# Reading a Nanobody Interface, One Swap at a Time

Target, redox-active disulfide protein 2 from Shewanella (possibly one domain of it): MLYLQGNNMKRVSVLGDCDKCKKTEEMFKDISEEMAVDLIVKKDTDPQSLVKFKVTKTPAVVIDGELVHSGSVPSRADIEEWLRD

Starting binder, a nanobody: QVQLQESGGGLVQAGGSLRLSCAASGSITRSGRTGWYRQAPGKEREFVAGINRDGRANYADSVKGRFTISRDNAKNTVYLQMNSLKPEDTAVYYCAVRSRIRLGDGVWLVTRSGYWGQGTQVTVSS

Here is the predicted structure of the unmutated complex.
Amino acid sequence: MLYLQGNNMKRVSVLGDCDKCKKTEEMFKDISEEMAVDLIVKKDTDPQSLVKFKVTKTPAVVIDGELVHSGSVPSRADIEEWLRD
Amino acid sequence: QVQLQESGGGLVQAGGSLRLSCAASGSITRSGRTGWYRQAPGKEREFVAGINRDGRANYADSVKGRFTISRDNAKNTVYLQMNSLKPEDTAVYYCAVRSRIRLGDGVWLVTRSGYWGQGTQVTVSS
Repeated sequence: MLYLQGNNMKRVSVLGDCDKCKKTEEMFKDISEEMAVDLIVKKDTDPQSLVKFKVTKTPAVVIDGELVHSGSVPSRADIEEWLRD
Repeated sequence: QVQLQESGGGLVQAGGSLRLSCAASGSITRSGRTGWYRQAPGKEREFVAGINRDGRANYADSVKGRFTISRDNAKNTVYLQMNSLKPEDTAVYYCAVRSRIRLGDGVWLVTRSGYWGQGTQVTVSS
């Protein structure tokens, strides 16, 4: 049974259904593997998520329920910082 | 149960080359992600290179252009070709398998594997 440990696992949602959104999702997967950290990542294509987080440009990144980025593919450095404890 | 065995380490002069091998035993899918990590004395283990199911490789900045990761699916083995070695590359090198698990509805779990090799020492003398 997989379940979240309450310490370091992050829940990342990449909002949008565009090619840049797909790239962003793949970067999270790749970088989490490089950093040897556990990650739950969701590709969220539901338009209501854009309304909920007031996102006007995709891709957008929501981490543990907080919008941290929108409007572009984030840099590798940004992703590393967000996944760091 | 998967067991990983690294080989190919040794002592080499700066500028030299080595090829590391990571042979897998037991059941391992070709879709698994295999990576090389290294740990120098007194330092944390760091990522070196990884190869995905499609053969796409990623590298740490410190080794780009010098190291090449590859996979031989027939031998269930992953290789790390290390060229232009520097004293800073001295470390114990480990291979590991990482997993991506589809949970449904666009959700993925990317989890560290508990499957690591025992390590192989690479020592680069000046």

## The site

The nanobody faces two neighbouring surfaces of the target. One is a helix rich in acid, with E26, D30, E33 and E34 exposed and a lone basic residue, K29, among them. The other runs from the loop A36-V37-D38 into the strand that holds L39, V41 and K42, with greasy L2 and M9 close by.

Most of the binder's contacts come from its long third loop, CDR3. There R100 forms salt bridges with E26, D30 and E33, while L109 packs against L2 and M9. W108 and V110 pair with the strand, backbone to backbone. From CDR1, R33 adds salt bridges to D30 and E33.

Structures and outcomes alike are computed, not measured: each effect reported here rests on how a structure prediction model scores the interface. Each trial modifies the best design so far, and a change is carried forward only if it beats that design.

## The long loop and the acidic helix

Trial 1 combines I101G + L103I + L109P, all in CDR3. In the starting design I101 and L103 only graze the target's L2, while L109 packs on L2 and M9. The triple variant is predicted to bind much more weakly, and the start remains the best design so far. The model settles on no reliable placement, so there are no new contacts to read. One possible factor is that proline, smaller than leucine, covers less of the greasy patch, but the trial cannot separate the three swaps.

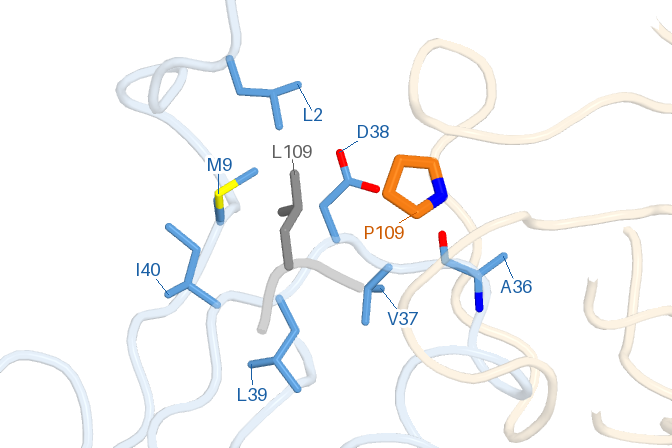
L109P beside target residues L2, M9 and L39, with the variant laid onto the earlier design's pose; the old side chain is gray, the new one orange and the target's residues blue. Throughout, dashed lines are the polar contacts of just the one model drawn; a bond that most other predictions lack is treated as absent in the text.

Trial 2 is R33Q + R100Y + V107S. Both arginines hold salt bridges to the acidic helix, and V107 packs on the target's K42. This variant is predicted to bind more weakly and is set aside. Its pose is too uncertain to show what the new residues touch. Losing two positive charges opposite D30 and E33 probably hurts, though V107S may share the blame.

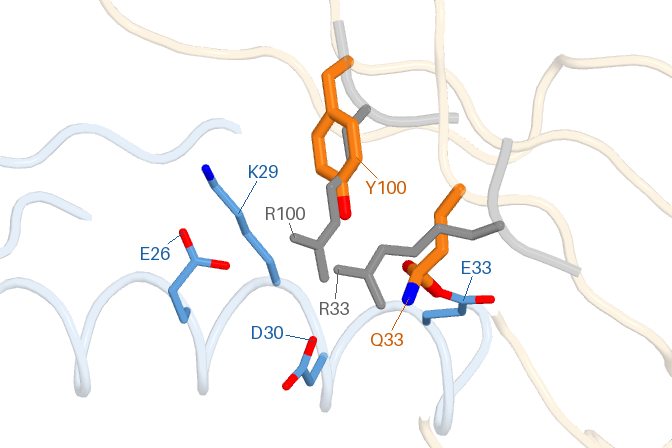
R33Q and R100Y near target residues E26, K29, D30 and E33.

Trial 3 tries R33N + R100N + L109V, touching both arginines again along with the leucine that packs on L2 and M9. The prediction is much weaker binding, and the best design so far stands. Again the model offers no trustworthy pose. Asparagine is neutral and shorter than arginine, so the likeliest loss is charge pairing with the helix, perhaps compounded by the smaller valine.

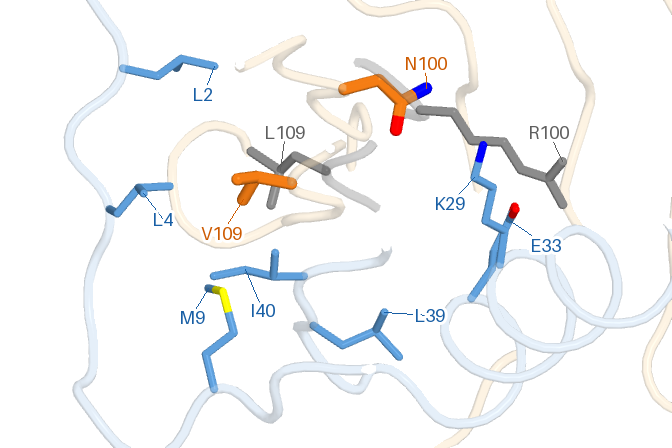
R100N and L109V near target residues M9, K29, E33 and L39.

Trial 4 is R100K + V107T + T111E. R100 has its three acidic partners, V107 packs on K42, and T111 hydrogen-bonds to the target's D38. The combination is predicted to bind much more weakly and goes no further. No dependable placement emerges. R100K keeps the positive charge, so charge loss cannot be the explanation there; T111E, however, sets a negative side chain where D38 is already negative, a plausible source of repulsion.

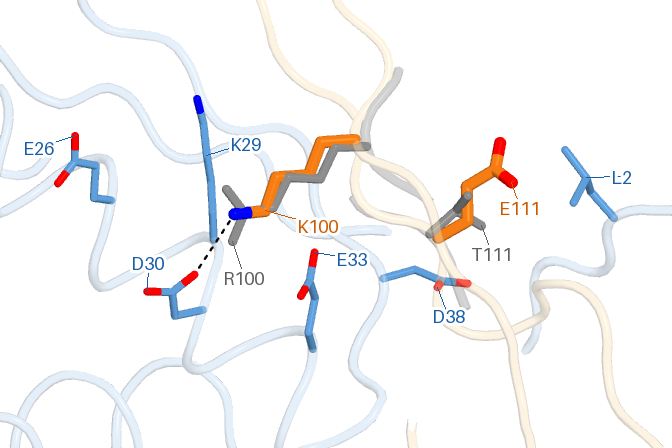
R100K and T111E near target residues E26, D30, E33 and D38.

Trial 5 makes a single swap, L103F, at a residue that merely brushes L2. It is predicted to bind more weakly, so L103 stays. The new phenylalanine cannot be placed with confidence, and the old residue's slight contact does not explain the drop.

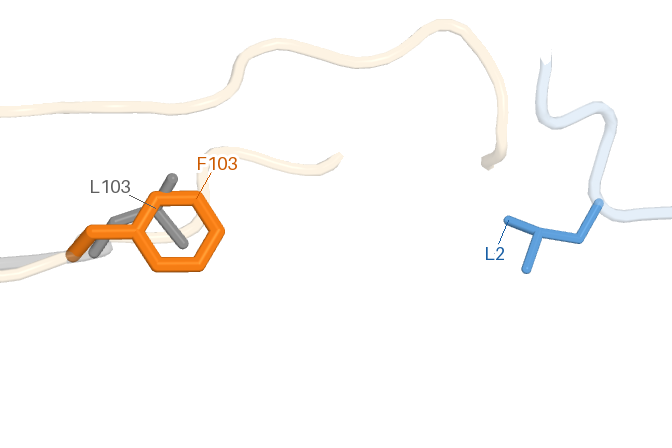
L103F near target residue L2.

## CDR2 and the two ends of CDR3

Trial 6 pairs N58K in CDR2 with T111A in CDR3. N58 lies beside E34 with hardly any contact, and T111 holds its hydrogen bond to D38. The pair is predicted to bind much more tightly and becomes the best design so far. K58 now forms salt bridges with D30 and E34, A111 packs on D38, and the binder's W116 gains packing on A36. A new positive charge beside two acids is a likely contributor, but the two swaps were not tested apart.

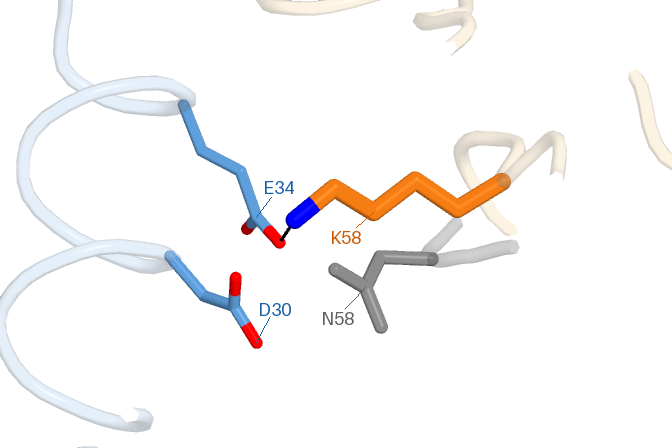
N58K near target residues D30 and E34.

Trial 7 is R100M alone, replacing the arginine that bridges E26, D30 and E33 and packs on K29. It is predicted to bind much more weakly, and R100 is kept. The variant's pose is not reliable. Methionine is long but uncharged, which suggests that reach without charge is not enough here.

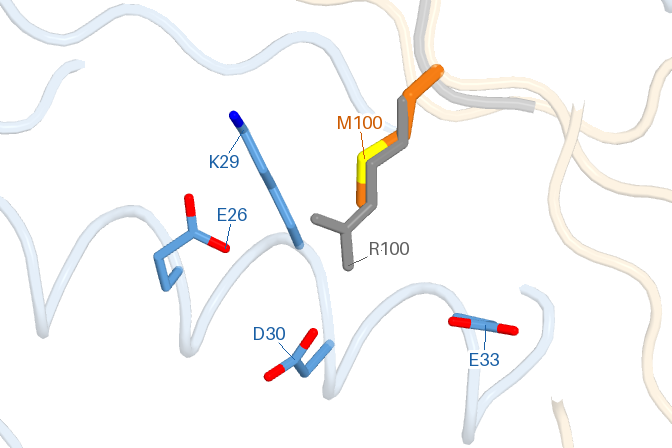
R100M near target residues E26, K29, D30 and E33.

Trial 8 is Y115E, near the end of CDR3, where Y115 packs on the target's Y3. The variant is predicted to bind more tightly and becomes the best design so far. E115 hardly meets Y3, while G106 of the binder gains a backbone-to-backbone hydrogen bond with K43. Why giving up an aromatic contact should help is not clear from these contacts.

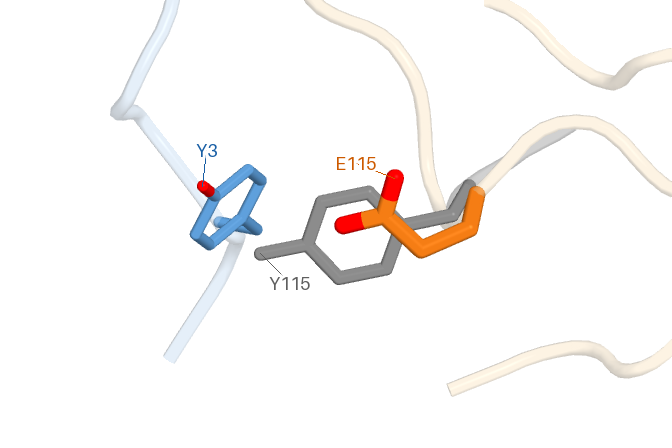
Y115E near target residue Y3.

Trial 9 is R98D + R100H. In the current best, R98 packs on E33 and A36, hydrogen-bonds to the backbone of V37 and forms a salt bridge with D38; R100 keeps its acidic partners. The double variant is predicted to bind much more weakly and is dropped. No firm pose is available. R98D places a negative charge near E33 and D38, so repulsion is a reasonable suspicion, alongside the loss of R100.

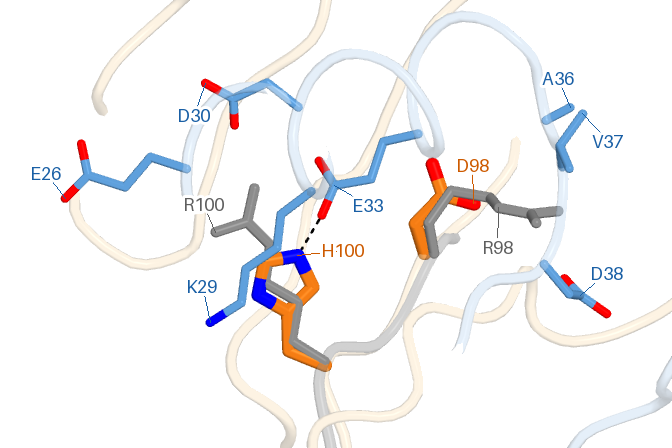
R98D and R100H near target residues E26, D30, E33, V37 and D38.

## The middle of CDR3

Trial 10 combines N52R + R98I + V107E. N52, in CDR2, has no lasting contact with the target; R98 has the contacts just described; V107 packs on K42. Together they are predicted to bind more tightly, giving a new best design so far. I98 still packs on E33 but loses the polar contacts of R98. E107 forms a salt bridge with the target's R11 and packs on I40 and K42, and L103 now packs on I40. G106 loses its bond to K43, V110 its packing on E33, and R52 still finds no steady partner. The opposite charges of E107 and R11 may help, though the gain belongs to the set.

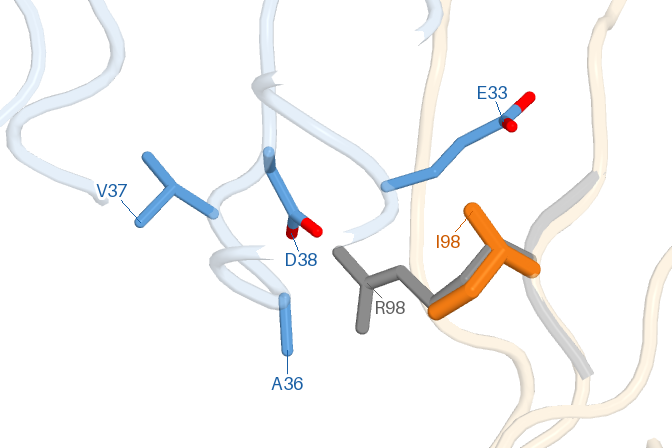
R98I near target residues E33, A36, V37 and D38.

Trial 11 is I98Q + R100L. I98 packs on E33, and R100 remains bridged to E26, D30 and E33. The result is predicted to bind much more weakly, so both old residues stay. Q98 still packs on E33 and L100 on K29, but the salt bridges of R100 are gone. K58 picks up a salt bridge with E33, while Y37, V110 and A111 each lose packing. The missing charge at position 100 is the likely main cost.

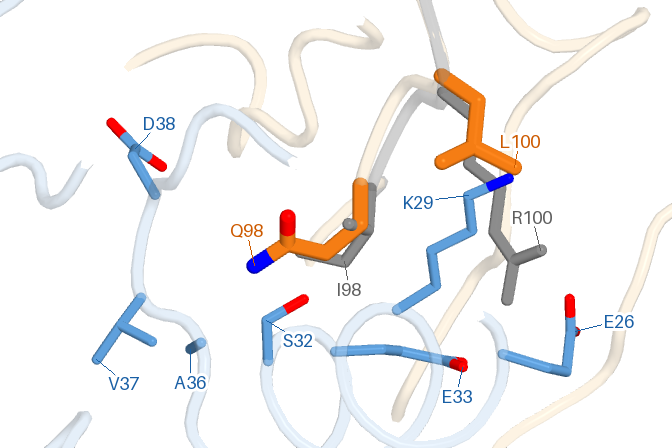
I98Q and R100L near target residues E26, K29, D30 and E33.

Trial 12 is V110W. V110 packs on K29 and pairs through its backbone with L39. The swap is predicted to bind much more weakly and is not kept. W110 retains the backbone bond and packs on K29, L39 and V41, and R33 gains contacts with D30 and E33. Yet R100 loses its salt bridge with E26, and I98 its packing on E33. Tryptophan's bulk may disturb its neighbours, but the contact list alone does not account for so large a drop.

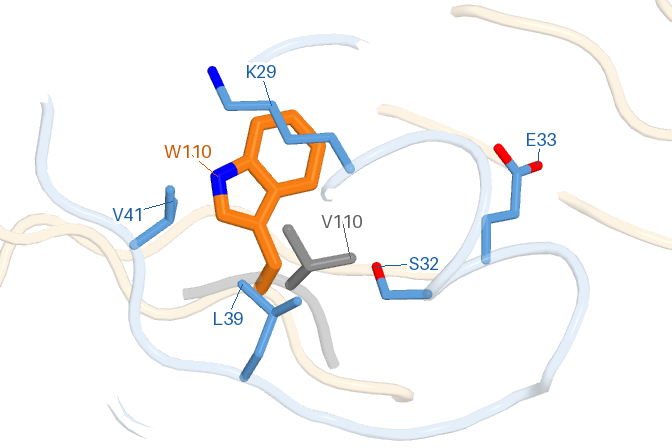
V110W near target residues K29, E33, L39 and V41.

## Around L103 and G106

Trial 13 is L103S + G106A. L103 packs on I40, and G106 lies lightly against V41, K42 and K43. The pair is predicted to bind much more weakly, leaving the best design so far unchanged. The placement is too doubtful to read. Serine is smaller and more polar than leucine, a poor match for greasy I40, but G106A may matter as well.

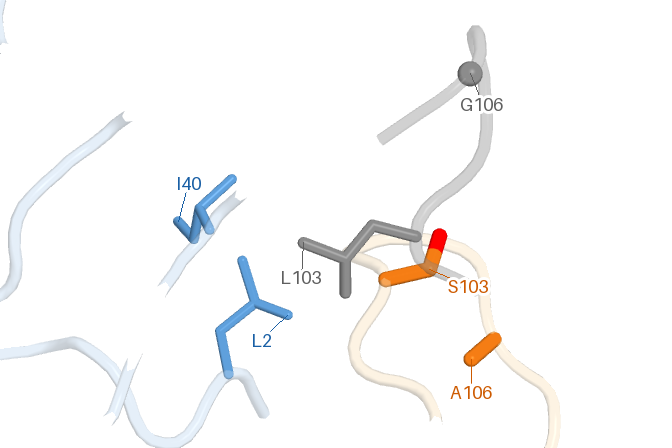
L103S and G106A near target residues L2 and I40, with the variant laid onto the earlier design's pose.

Trial 14 is G106S alone, at that same lightly touching glycine. It is predicted to bind much more weakly, and G106 remains. No credible pose results. Perhaps even a small side chain is unwelcome here, though such faint contacts cannot prove it.

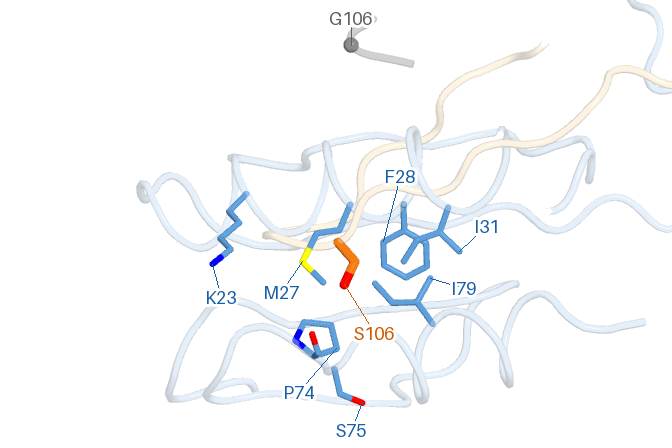
G106S with target residues K23, M27, F28 and I31 among those drawn, the variant laid onto the earlier design's pose.

Trial 15 is L103A, which trims the leucine that packs on I40. It is predicted to bind much more weakly and is discarded. A103 finds no lasting contact, the binder shifts on the target, and E107 and A111 lose their packing on I40 and D38. Alanine is probably too small to replace the leucine's greasy contact.

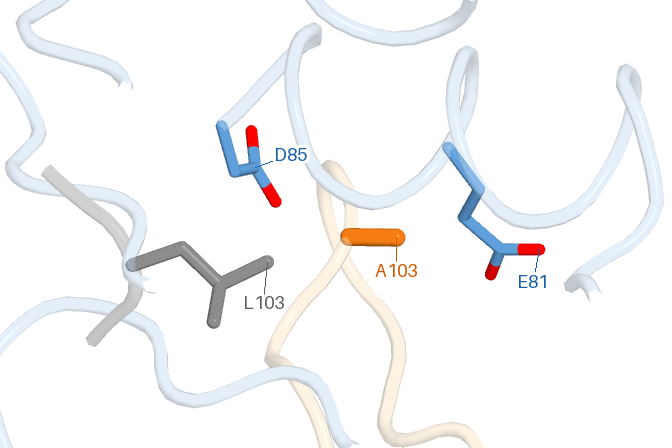
L103A with target residues E81 and D85, the old binder laid onto the new pose.

Trial 16 is G106W + V110D + A111Y. G106 grazes the strand, V110 packs on K29 and pairs with L39, and A111 packs on D38. The triple variant is predicted to bind much more weakly, and none of it is retained. The model cannot place it with assurance. Two of the swaps add a great deal of bulk, which may crowd the interface, but the trial does not say which swap matters most.

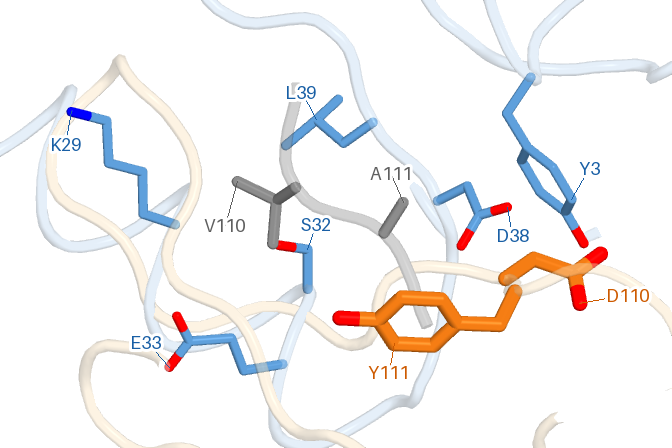
V110D and A111Y near target residues Y3, K29, D38 and L39, with the variant laid onto the earlier design's pose.

## Across the whole loop

Trial 17 is R100A + E107G + L109A. R100 bridges the acidic helix, E107 bridges R11 and packs on I40 and K42, and L109 packs on L4 and M9. Together the swaps are predicted to bind much more weakly, and the best design so far holds. All three new residues make only glancing contact, the binder shifts, and L103 loses I40. Small, uncharged side chains likely give up both charge pairing and greasy cover.

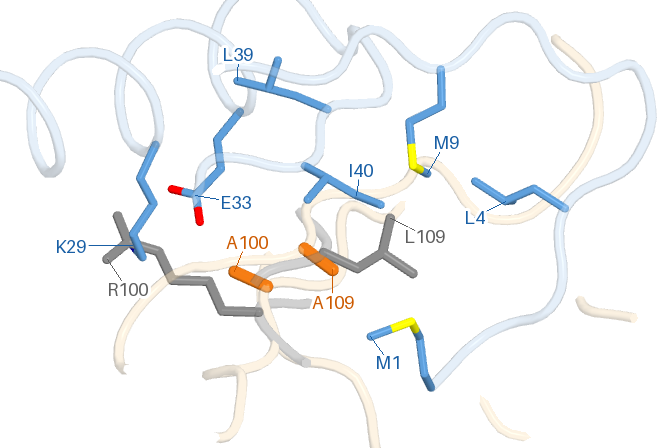
R100A and L109A near target residues L4, M9, K29 and E33.

Trial 18 is I98L + L109F + A111S. I98 packs on E33, L109 on L4 and M9, and A111 on D38. This variant is predicted to bind more weakly and is not adopted. L98 still packs on E33, F109 packs on M9 and D38 but not L4, and S111 hydrogen-bonds to D38. K58 gains a salt bridge with D30, while R112 loses its backbone hydrogen bond to D38. Gains and losses are mixed, so the contacts do not settle the cause.

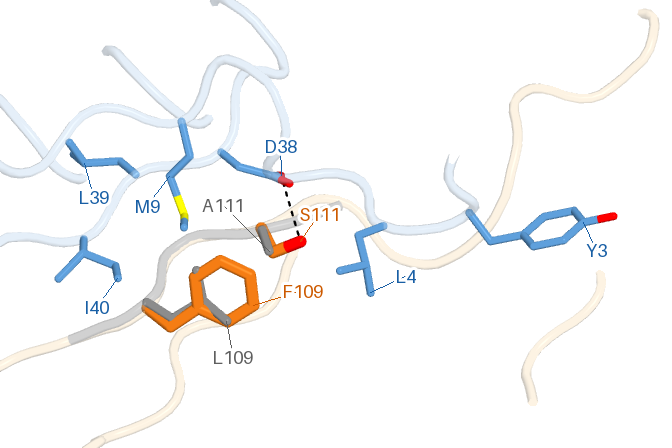
L109F and A111S near target residues L4, M9, D38 and L39.

## What this target wants from a binder

The overall best is the design from trial 10, which carries N52R, N58K, R98I, V107E, T111A and Y115E and is predicted to bind much more tightly than the start: QVQLQESGGGLVQAGGSLRLSCAASGSITRSGRTGWYRQAPGKEREFVAGIRRDGRAKYADSVKGRFTISRDNAKNTVYLQMNSLKPEDTAVYYCAVISRIRLGDGEWLVARSGEWGQGTQVTVSS

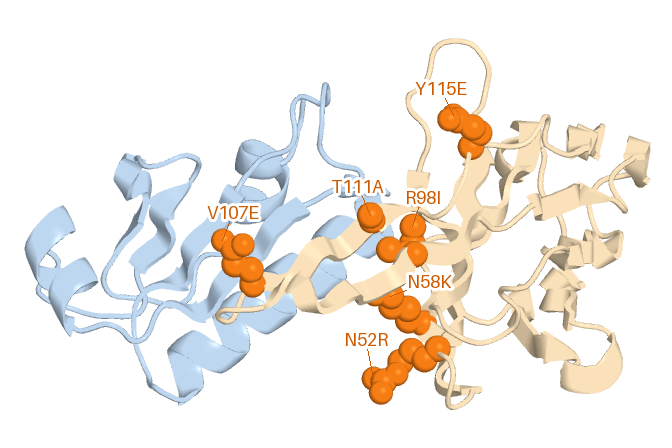
The whole final complex, with the target pale blue, the binder pale orange and the side chains that differ from the start shown as orange spheres.

The predictions favor positive charge against the acidic helix. R100 is the clearest case: every replacement tried there loses, and R100M does so alone. Lysine fails too, in company, so charge by itself may not suffice. R33 probably helps in the same way, though it was only ever changed together with R100. K58 appears in a much improved pair and faces E34.

Along the strand, the predictions favor leucine at 103, where both phenylalanine and alanine lose as single swaps, and glycine at 106, where serine alone is costly. Valine suits 110 better than tryptophan. Leucine at 109 looks valuable against L4 and M9, but its replacements were always tested in combination. Glutamate at 107 suits nearby R11, and isoleucine at 98 and alanine at 111 belong to winning sets; their separate shares are unknown. Y115E helps alone, for reasons the contacts leave open. W108 and R112 also hold the strand and D38, though neither was varied.

What to avoid, on these predictions, is neutralizing R100, adding a side chain at G106, or shrinking L103. Negative charge near E33 or D38 also looks risky, though it was tried only in combinations. More contacts do not guarantee a better design, as V110W shows.